# Minibinder mutations against an EVE domain-containing protein

A phenylalanine on a target strand, flanked by aspartate and proline residues, is the landmark of this binding site. The target is an EVE domain-containing protein from a Dehalococcoidia bacterium, possibly one domain of it, and the binder has 79 residues. All structures and binding effects here are inferred by computation, not observed.

Target sequence: MKSSPDQKPHCYFAVFGNPHTPGHVHVEEGGYGHKNLPEDLLQGDLLLLYCTGTYAKYQRSVPGFGIVSEVSKEFKKFKYDYFPFKIPLPLEYIRFQLTNQDLDKLSNIRFDSYWFFRISNESFSSVMRGALLSSNKNVF

Starting binder sequence: MSEEEFLRFFRAFVLALEVTLGFDEDEVIDFLAQYFSQTVSLGDLEKFAKRLRDSDDPEGRRLYRLLKKAIRKIKRARR

A model of the two together, with the target as the first chain:
Amino acid sequence: MKSSPDQKPHCYFAVFGNPHTPGHVHVEEGGYGHKNLPEDLLQGDLLLLYCTGTYAKYQRSVPGFGIVSEVSKEFKKFKYDYFPFKIPLPLEYIRFQLTNQDLDKLSNIRFDSYWFFRISNESFSSVMRGALLSSNKNVF
Amino acid sequence: MSEEEFLRFFRAFVLALEVTLGFDEDEVIDFLAQYFSQTVSLGDLEKFAKRLRDSDDPEGRRLYRLLKKAIRKIKRARR
């Protein structure tokens, strides 16, 4: 058997602060460089692209998701294909969908800078399924 | 968006839904229909589907089937 059960792409919560701060980027730019990139970030990994309260256009919401297209560990940079939602997903919706473990991680995060943390594929799947078509009216 | 850019994007999108997120085929088709109805014109979707139909590999033919089903769903929803 060649396939490993742990070869599924990883899922991350990726945080974007005020894009007008020097060195920050807009979520639509599809990547950035940062010293704190996850060591196991790989092409094909999924990102929930969360914009903080200082990100005026999308404050406290996830305007879309990313699929990592390139990772450069040497230059500490990555790129992703950006998949916007029609309506950004508010933080309260995200909190409702996360597993308890991932919710605990989110609760301990300071939302004033760019950074990543790993979330389960289950949490990511719940967010996406809840966003699908005939789900909660008040989310979309 | 060019056809080649769309096809790369579409392959990555389907893989994310099916493999990483564990969606079944009906869920994938529903998500594709909802997402593309908001982001891509029907004319462009038909053009992209035609490009996939002309593919000579099994993955391309499967992607074609998924996209055609999504397009059909979009058309029905617009009636």

That phenylalanine, target Phe83, belongs to a strand surface that includes Leu46, Phe65, Ile67 and Asp81. A helical stretch carrying Phe124, Ser125, Met128, Arg129 and Leu132 completes the site. The binder engages both through its first two helices and their connecting loop. Each variant is built on, and compared with, the best design so far.

## 1. Arg8Gln, Phe13Leu and Phe23Gln

Where Arg8Gln, Phe13Leu and Phe23Gln are made, the binder's predicted affinity falls sharply. In helix 1, Arg8 forms a salt bridge with target Asp81 and Phe13 rests on target Phe65 and Phe83; loop residue Phe23 covers target Met128 and Arg129. The variant removes a charge and both rings and cannot be placed reliably, leaving the cause unresolved. The starting design stands.

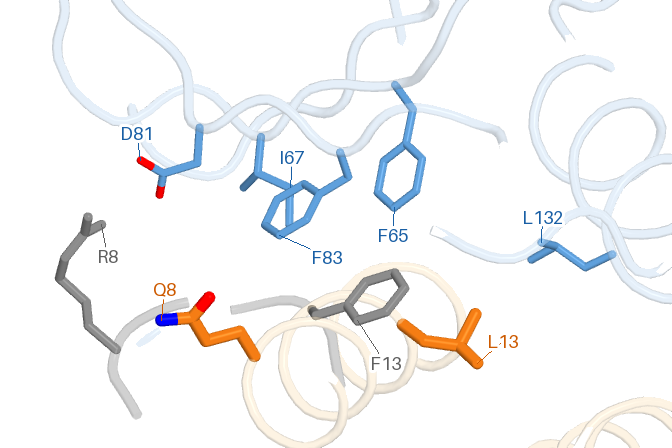
Phe13Leu and Arg8Gln near target Phe65, Asp81 and Phe83, with old side chains gray, new ones orange and target residues blue. In every panel, a dashed line is a polar contact in that particular model; the text follows the consensus of the predictions, so the two can differ.

## 2. Val19Arg and Phe23Leu

Val19Arg and Phe23Leu are evaluated together for their effect on binding, and the prediction is strongly unfavorable. No dependable complex emerges. Val19 only grazes target Lys8, which an arginine might repel, while leucine may cover target Met128 and Arg129 less well than Phe23. Neither mutation is kept.

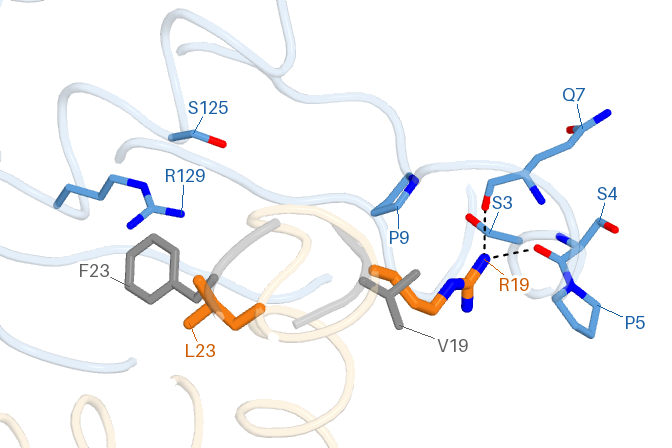
Val19Arg and Phe23Leu with target Pro5, Pro9, Ser125 and Arg129.

## 3. Phe9Gln, Phe10Leu and Phe13His

The Phe9Gln, Phe10Leu and Phe13His variant is predicted to be less able to bind the target. Binder Phe9 and Phe13 both lean on target Phe83, whereas Phe10 has no consistent target contact. Replacing all three may disturb helix 1, but the variant's placement is too uncertain to tell. It is dropped.

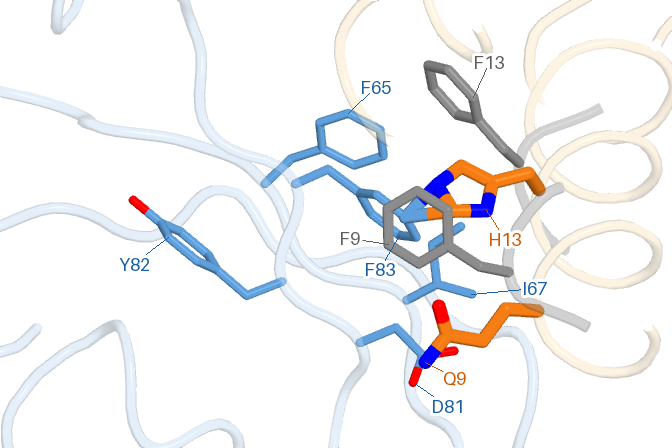
Phe13His and Phe9Gln beside target Phe65, Asp81 and Phe83.

## 4. Gln34Trp and Tyr35Val

With Gln34Trp and Tyr35Val in helix 2, computed affinity declines. Gln34 brushes target Leu133, while Tyr35 lies against target Phe83 and Pro84 and hydrogen-bonds to the Pro84 backbone. Valine's side chain cannot make that bond and tryptophan adds bulk, but no reliable model shows which matters. The starting design remains.

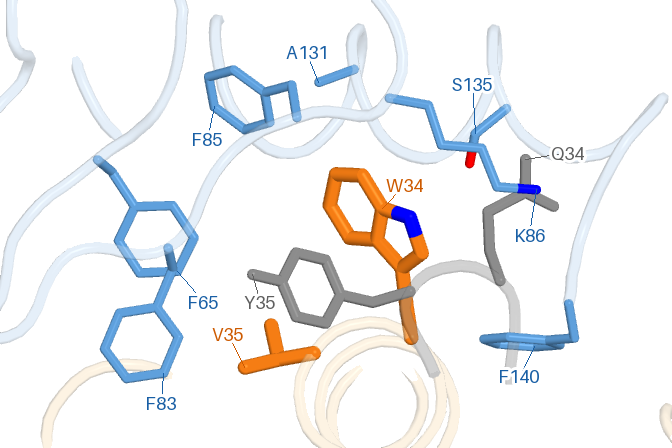
Gln34Trp and Tyr35Val near target Phe83, Phe85, Lys86 and Ser135.

## 5. Glu27Tyr and Phe31Tyr

For Glu27Tyr with Phe31Tyr, the predicted effect on binding is unfavorable. Helix 2 gives up the salt bridge from Glu27 to target Arg129 and gains a hydroxyl where Phe31 meets the nonpolar target Met128 and Leu132. Either could be costly, and the variant's position is uncertain. Both are discarded.

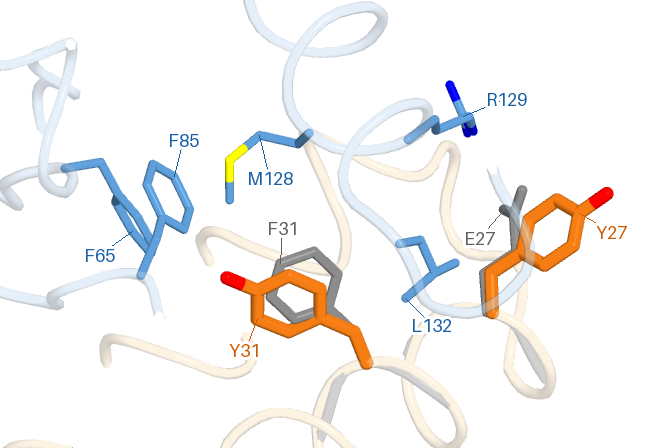
Phe31Tyr and Glu27Tyr, overlaid on the earlier design's pose, with target Met128, Arg129 and Leu132.

## 6. Leu7Lys and Gln34Met

The Leu7Lys and Gln34Met variant is expected to be better able to bind. Binder position 7 has no lasting target contact before or after. Met34 settles against target Leu132 and Ser135, where glutamine only brushed Leu133. A flexible nonpolar chain plausibly suits this surface, although its effect is not isolated. The variant becomes the best design so far.

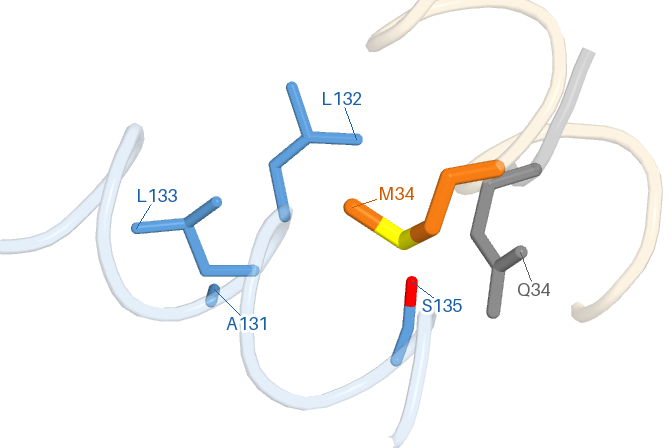
Gln34Met with target Ala131, Leu132, Leu133 and Ser135.

## 7. Ala16Val and Gln38Tyr

Where Ala16Val and Gln38Tyr are introduced, modelled affinity drops steeply. Ala16 in helix 1 sits against target Leu46 and Ile67, and Gln38 in helix 2 against target Lys86. Both replacements are larger and could crowd the interface, though no trustworthy complex is available to check. Neither is retained.

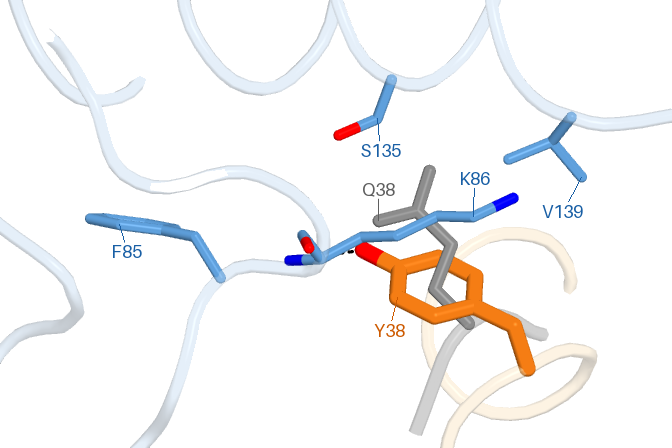
Gln38Tyr near target Phe85, Lys86 and Ser135.

## 8. Phe13Ile and Thr39Leu

Evaluation of Phe13Ile with Thr39Leu returns a favorable binding prediction. Ile13 preserves contact with target Phe65 and Phe83, so a ring appears dispensable here. Leu39 in helix 2 just reaches target Pro84, where threonine had no regular contact, and binder Ala12 loses its packing against target Ile67. These small shifts do not clearly explain the gain. Both mutations carry forward.

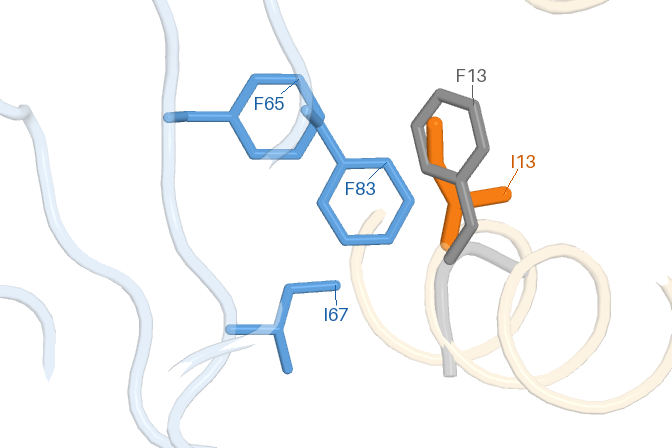
Phe13Ile beside target Phe65, Ile67 and Phe83.

## 9. Phe9Arg

The Phe9Arg variant is predicted to bind more tightly. Binder Phe9 lies against target Asp81 and Phe83; arginine leaves Phe83 but adds a salt bridge to Asp81. A positive charge probably complements this carboxylate better than a ring does. Among other shifts, binder Met34 moves from target Leu132 and Ser135 to Lys86, and binder Tyr35 gains target Phe65 but loses its hydrogen bond. Arg9 is adopted.

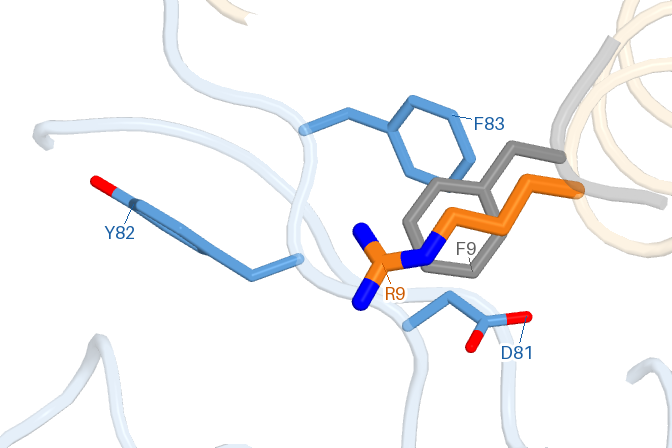
Phe9Arg with target Asp81, Tyr82 and Phe83.

## 10. Leu21Glu

Where Leu21Glu is made, predicted affinity plunges. At the end of helix 1, Leu21 nestles among target Leu46, Phe124, Ser125 and Met128, with a backbone hydrogen bond to Ser125. Glutamate loses that bond and contacts only target Asn121 and Ser125. The largely nonpolar pocket appears to disfavor a charge. Leu21 stays.

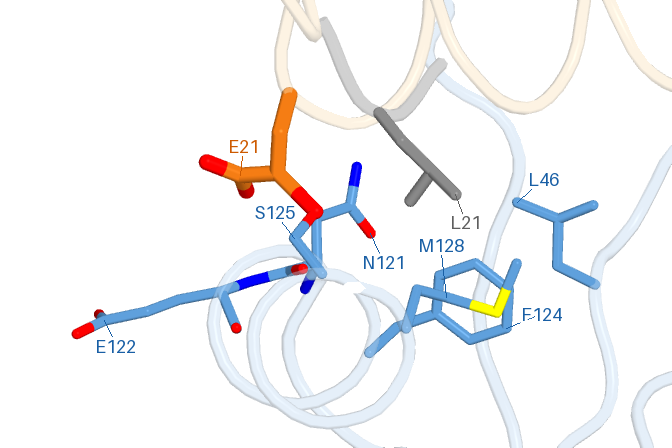
Leu21Glu with target Leu46, Asn121, Phe124, Ser125 and Met128.

## 11. Leu21Lys and Ala33Met

For Leu21Lys with Ala33Met, the computed effect on binding is strongly unfavorable. Lys21 keeps the backbone bond to target Ser125 but none of leucine's packing, and neighboring Thr20 loses target Pro9 and Leu46. In helix 2, Met33 lacks alanine's contact with target Phe140. Ala33Met may contribute, but the pocket seems to resist either charge. The variant is set aside.

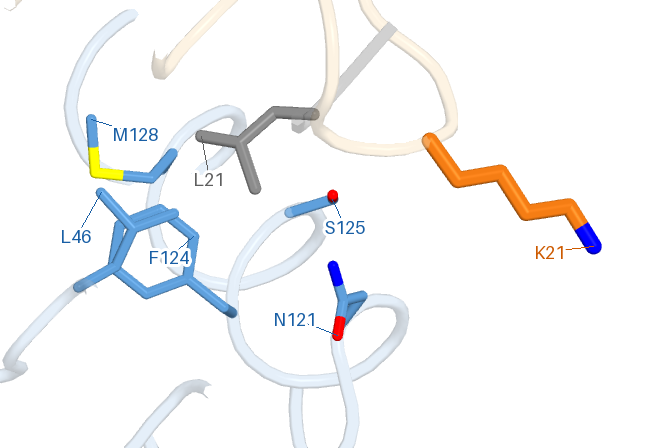
Leu21Lys with target Leu46, Phe124, Ser125 and Met128.

## 12. Leu21Gly

The Leu21Gly variant is expected to bind more weakly. Glycine vacates the pocket and makes only a glancing contact with target Ser125. The penalty is smaller than for the charged variants, suggesting that lost packing is costly and a charge adds to the cost. Leu21 is again retained.

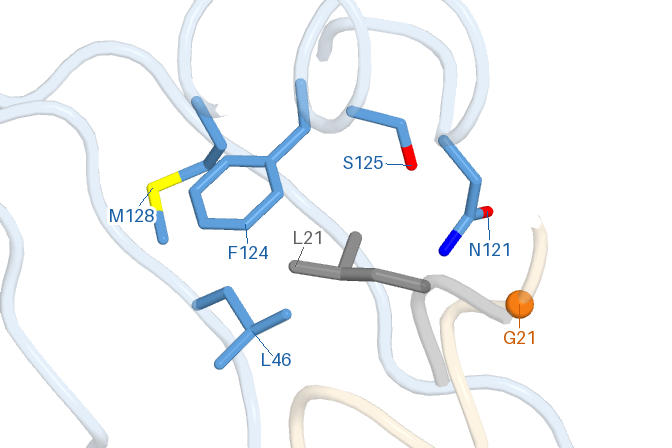
Leu21Gly with target Leu46, Phe124, Ser125 and Met128.

## 13. Ile13His, Asp30Glu and Tyr35Asn

With Ile13His, Asp30Glu and Tyr35Asn, modelled affinity climbs. His13 keeps target Phe83 but releases Phe65, and Glu30 in helix 2 contacts target Leu132 as aspartate did. Asn35 trades tyrosine's broad packing for contact with target Phe83 and a hydrogen bond to the Pro84 backbone. Binder Ala16, Met34 and Phe36 gain target Ile67, Ser135 and Phe83, respectively, while Leu21 loses Met128.

The helices may seat better, but no single mutation can be credited. His13 also appeared in variant 3, so that decline need not reflect the histidine itself. All three mutations carry forward.

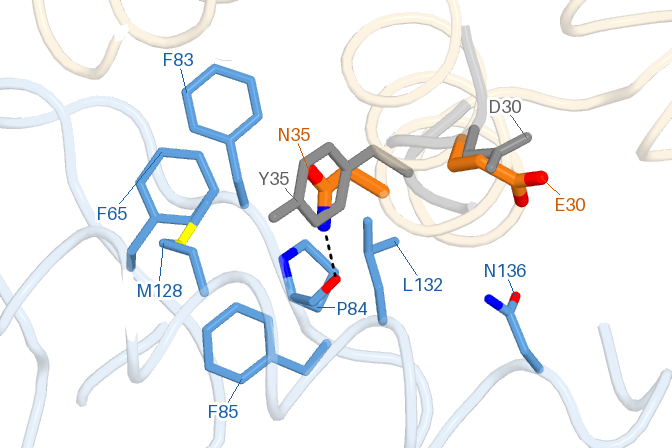
Tyr35Asn and Asp30Glu with target Phe83, Pro84, Phe85 and Leu132.

## 14. Ala12Phe and Leu39Ile

Ala12Phe and Leu39Ile are assessed together, and the binding prediction is strongly unfavorable. Ala12 in helix 1 skims target Ile67, perhaps leaving no room for a ring. Leu39 now rests on target Phe83 and Pro84, a fit that branching nearer the backbone could disturb. The complex is too uncertain to separate these possibilities, and both mutations are dropped.

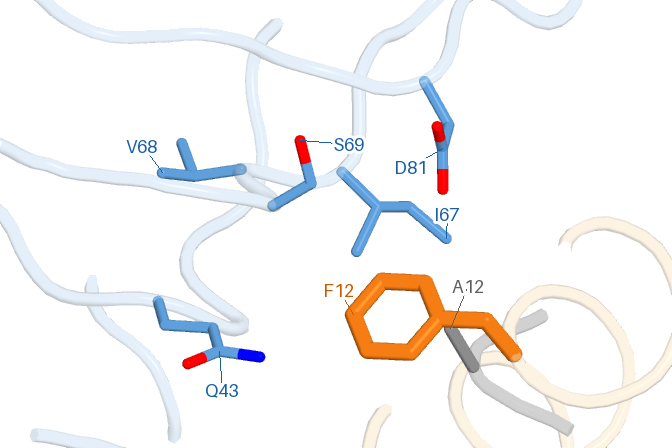
Ala12Phe near target Ile67, Ser69 and Asp81.

## 15. Phe31Met

The Phe31Met variant is predicted to be about as able to bind as the best design so far. Methionine keeps the contacts with target Met128 and Leu132, suggesting that nonpolar bulk matters more here than aromaticity. Binder Leu21 and Glu27 gain contacts on the target's helical stretch without evident benefit. Phe31 remains.

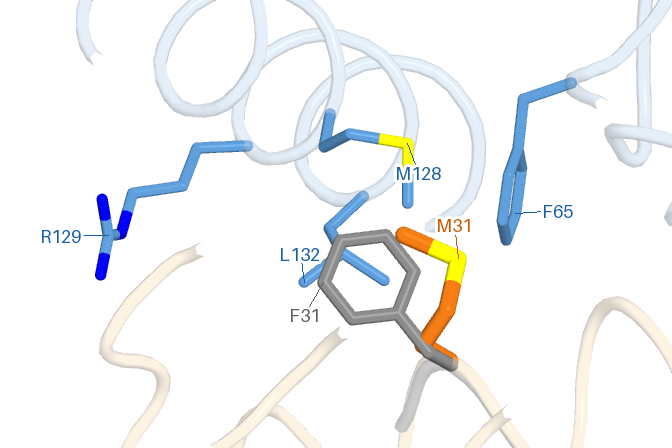
Phe31Met with target Phe65, Met128 and Leu132.

## 16. Arg78Leu

Where Arg78Leu is made, computed affinity is essentially preserved. Neither side chain at this helix 4 position holds a contact with the target, which probably explains the indifference. The mutation is not adopted.

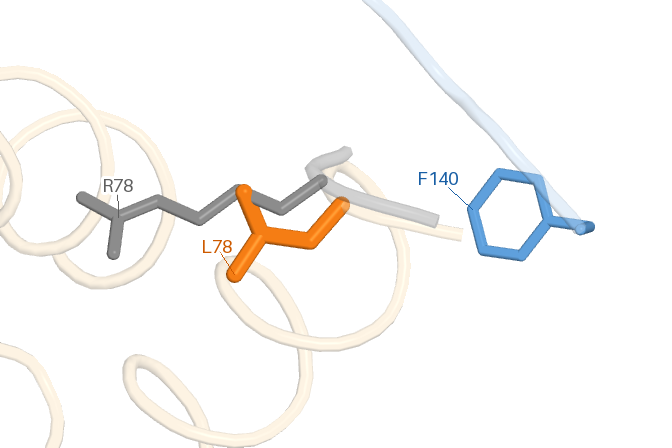
Arg78Leu with target Phe140.

## Final design and target preferences

Variant 13 is the best design overall, with a confidently modelled interface and far better predicted binding than the start. It carries Leu7Lys, Phe9Arg, Phe13His, Asp30Glu, Gln34Met, Tyr35Asn and Thr39Leu.

Final binder sequence: MSEEEFKRRFRAHVLALEVTLGFDEDEVIEFLAMNFSQLVSLGDLEKFAKRLRDSDDPEGRRLYRLLKKAIRKIKRARR

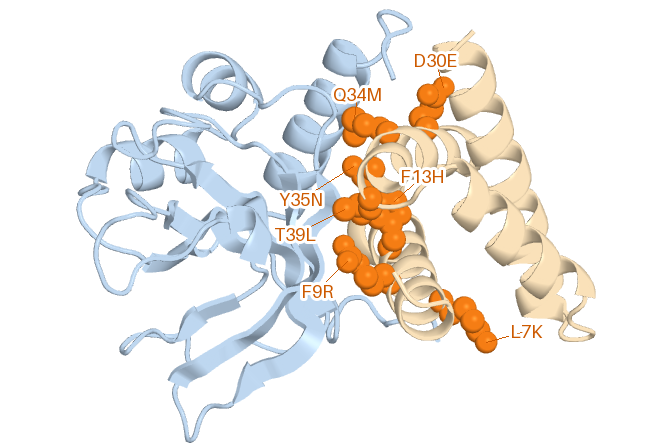
The final complex, with the target pale blue, the binder pale orange and side chains that differ from the start as orange spheres.

The predictions favor nonpolar packing bordered by complementary charges. The clearest preferences are binder Leu21, against target Leu46 and Phe124, and binder Arg9 near target Asp81. In the final model, Arg9 contacts Asp81 and hydrogen-bonds to the target Tyr82 backbone, while binder Arg8 supplies the salt bridge. Binder Glu27 likewise pairs with target Arg129.

Along the target's helical stretch, the models favor phenylalanine or methionine at binder position 31 and, less certainly, Phe23 and Met34. Target Phe83 accepts mixed company: binder His13, Asn35, Phe36 and Leu39. The polar side chains of binder Asn35 and Gln38 suit the backbone around target Pro84, to which both residues hydrogen-bond.

The predictions argue most firmly against a charge or glycine at binder position 21. More tentatively, because these mutations appear only in combinations, they disfavor replacing Phe23, removing the charge of Arg8 or Glu27, and enlarging Ala12 or Ala16 opposite target Ile67.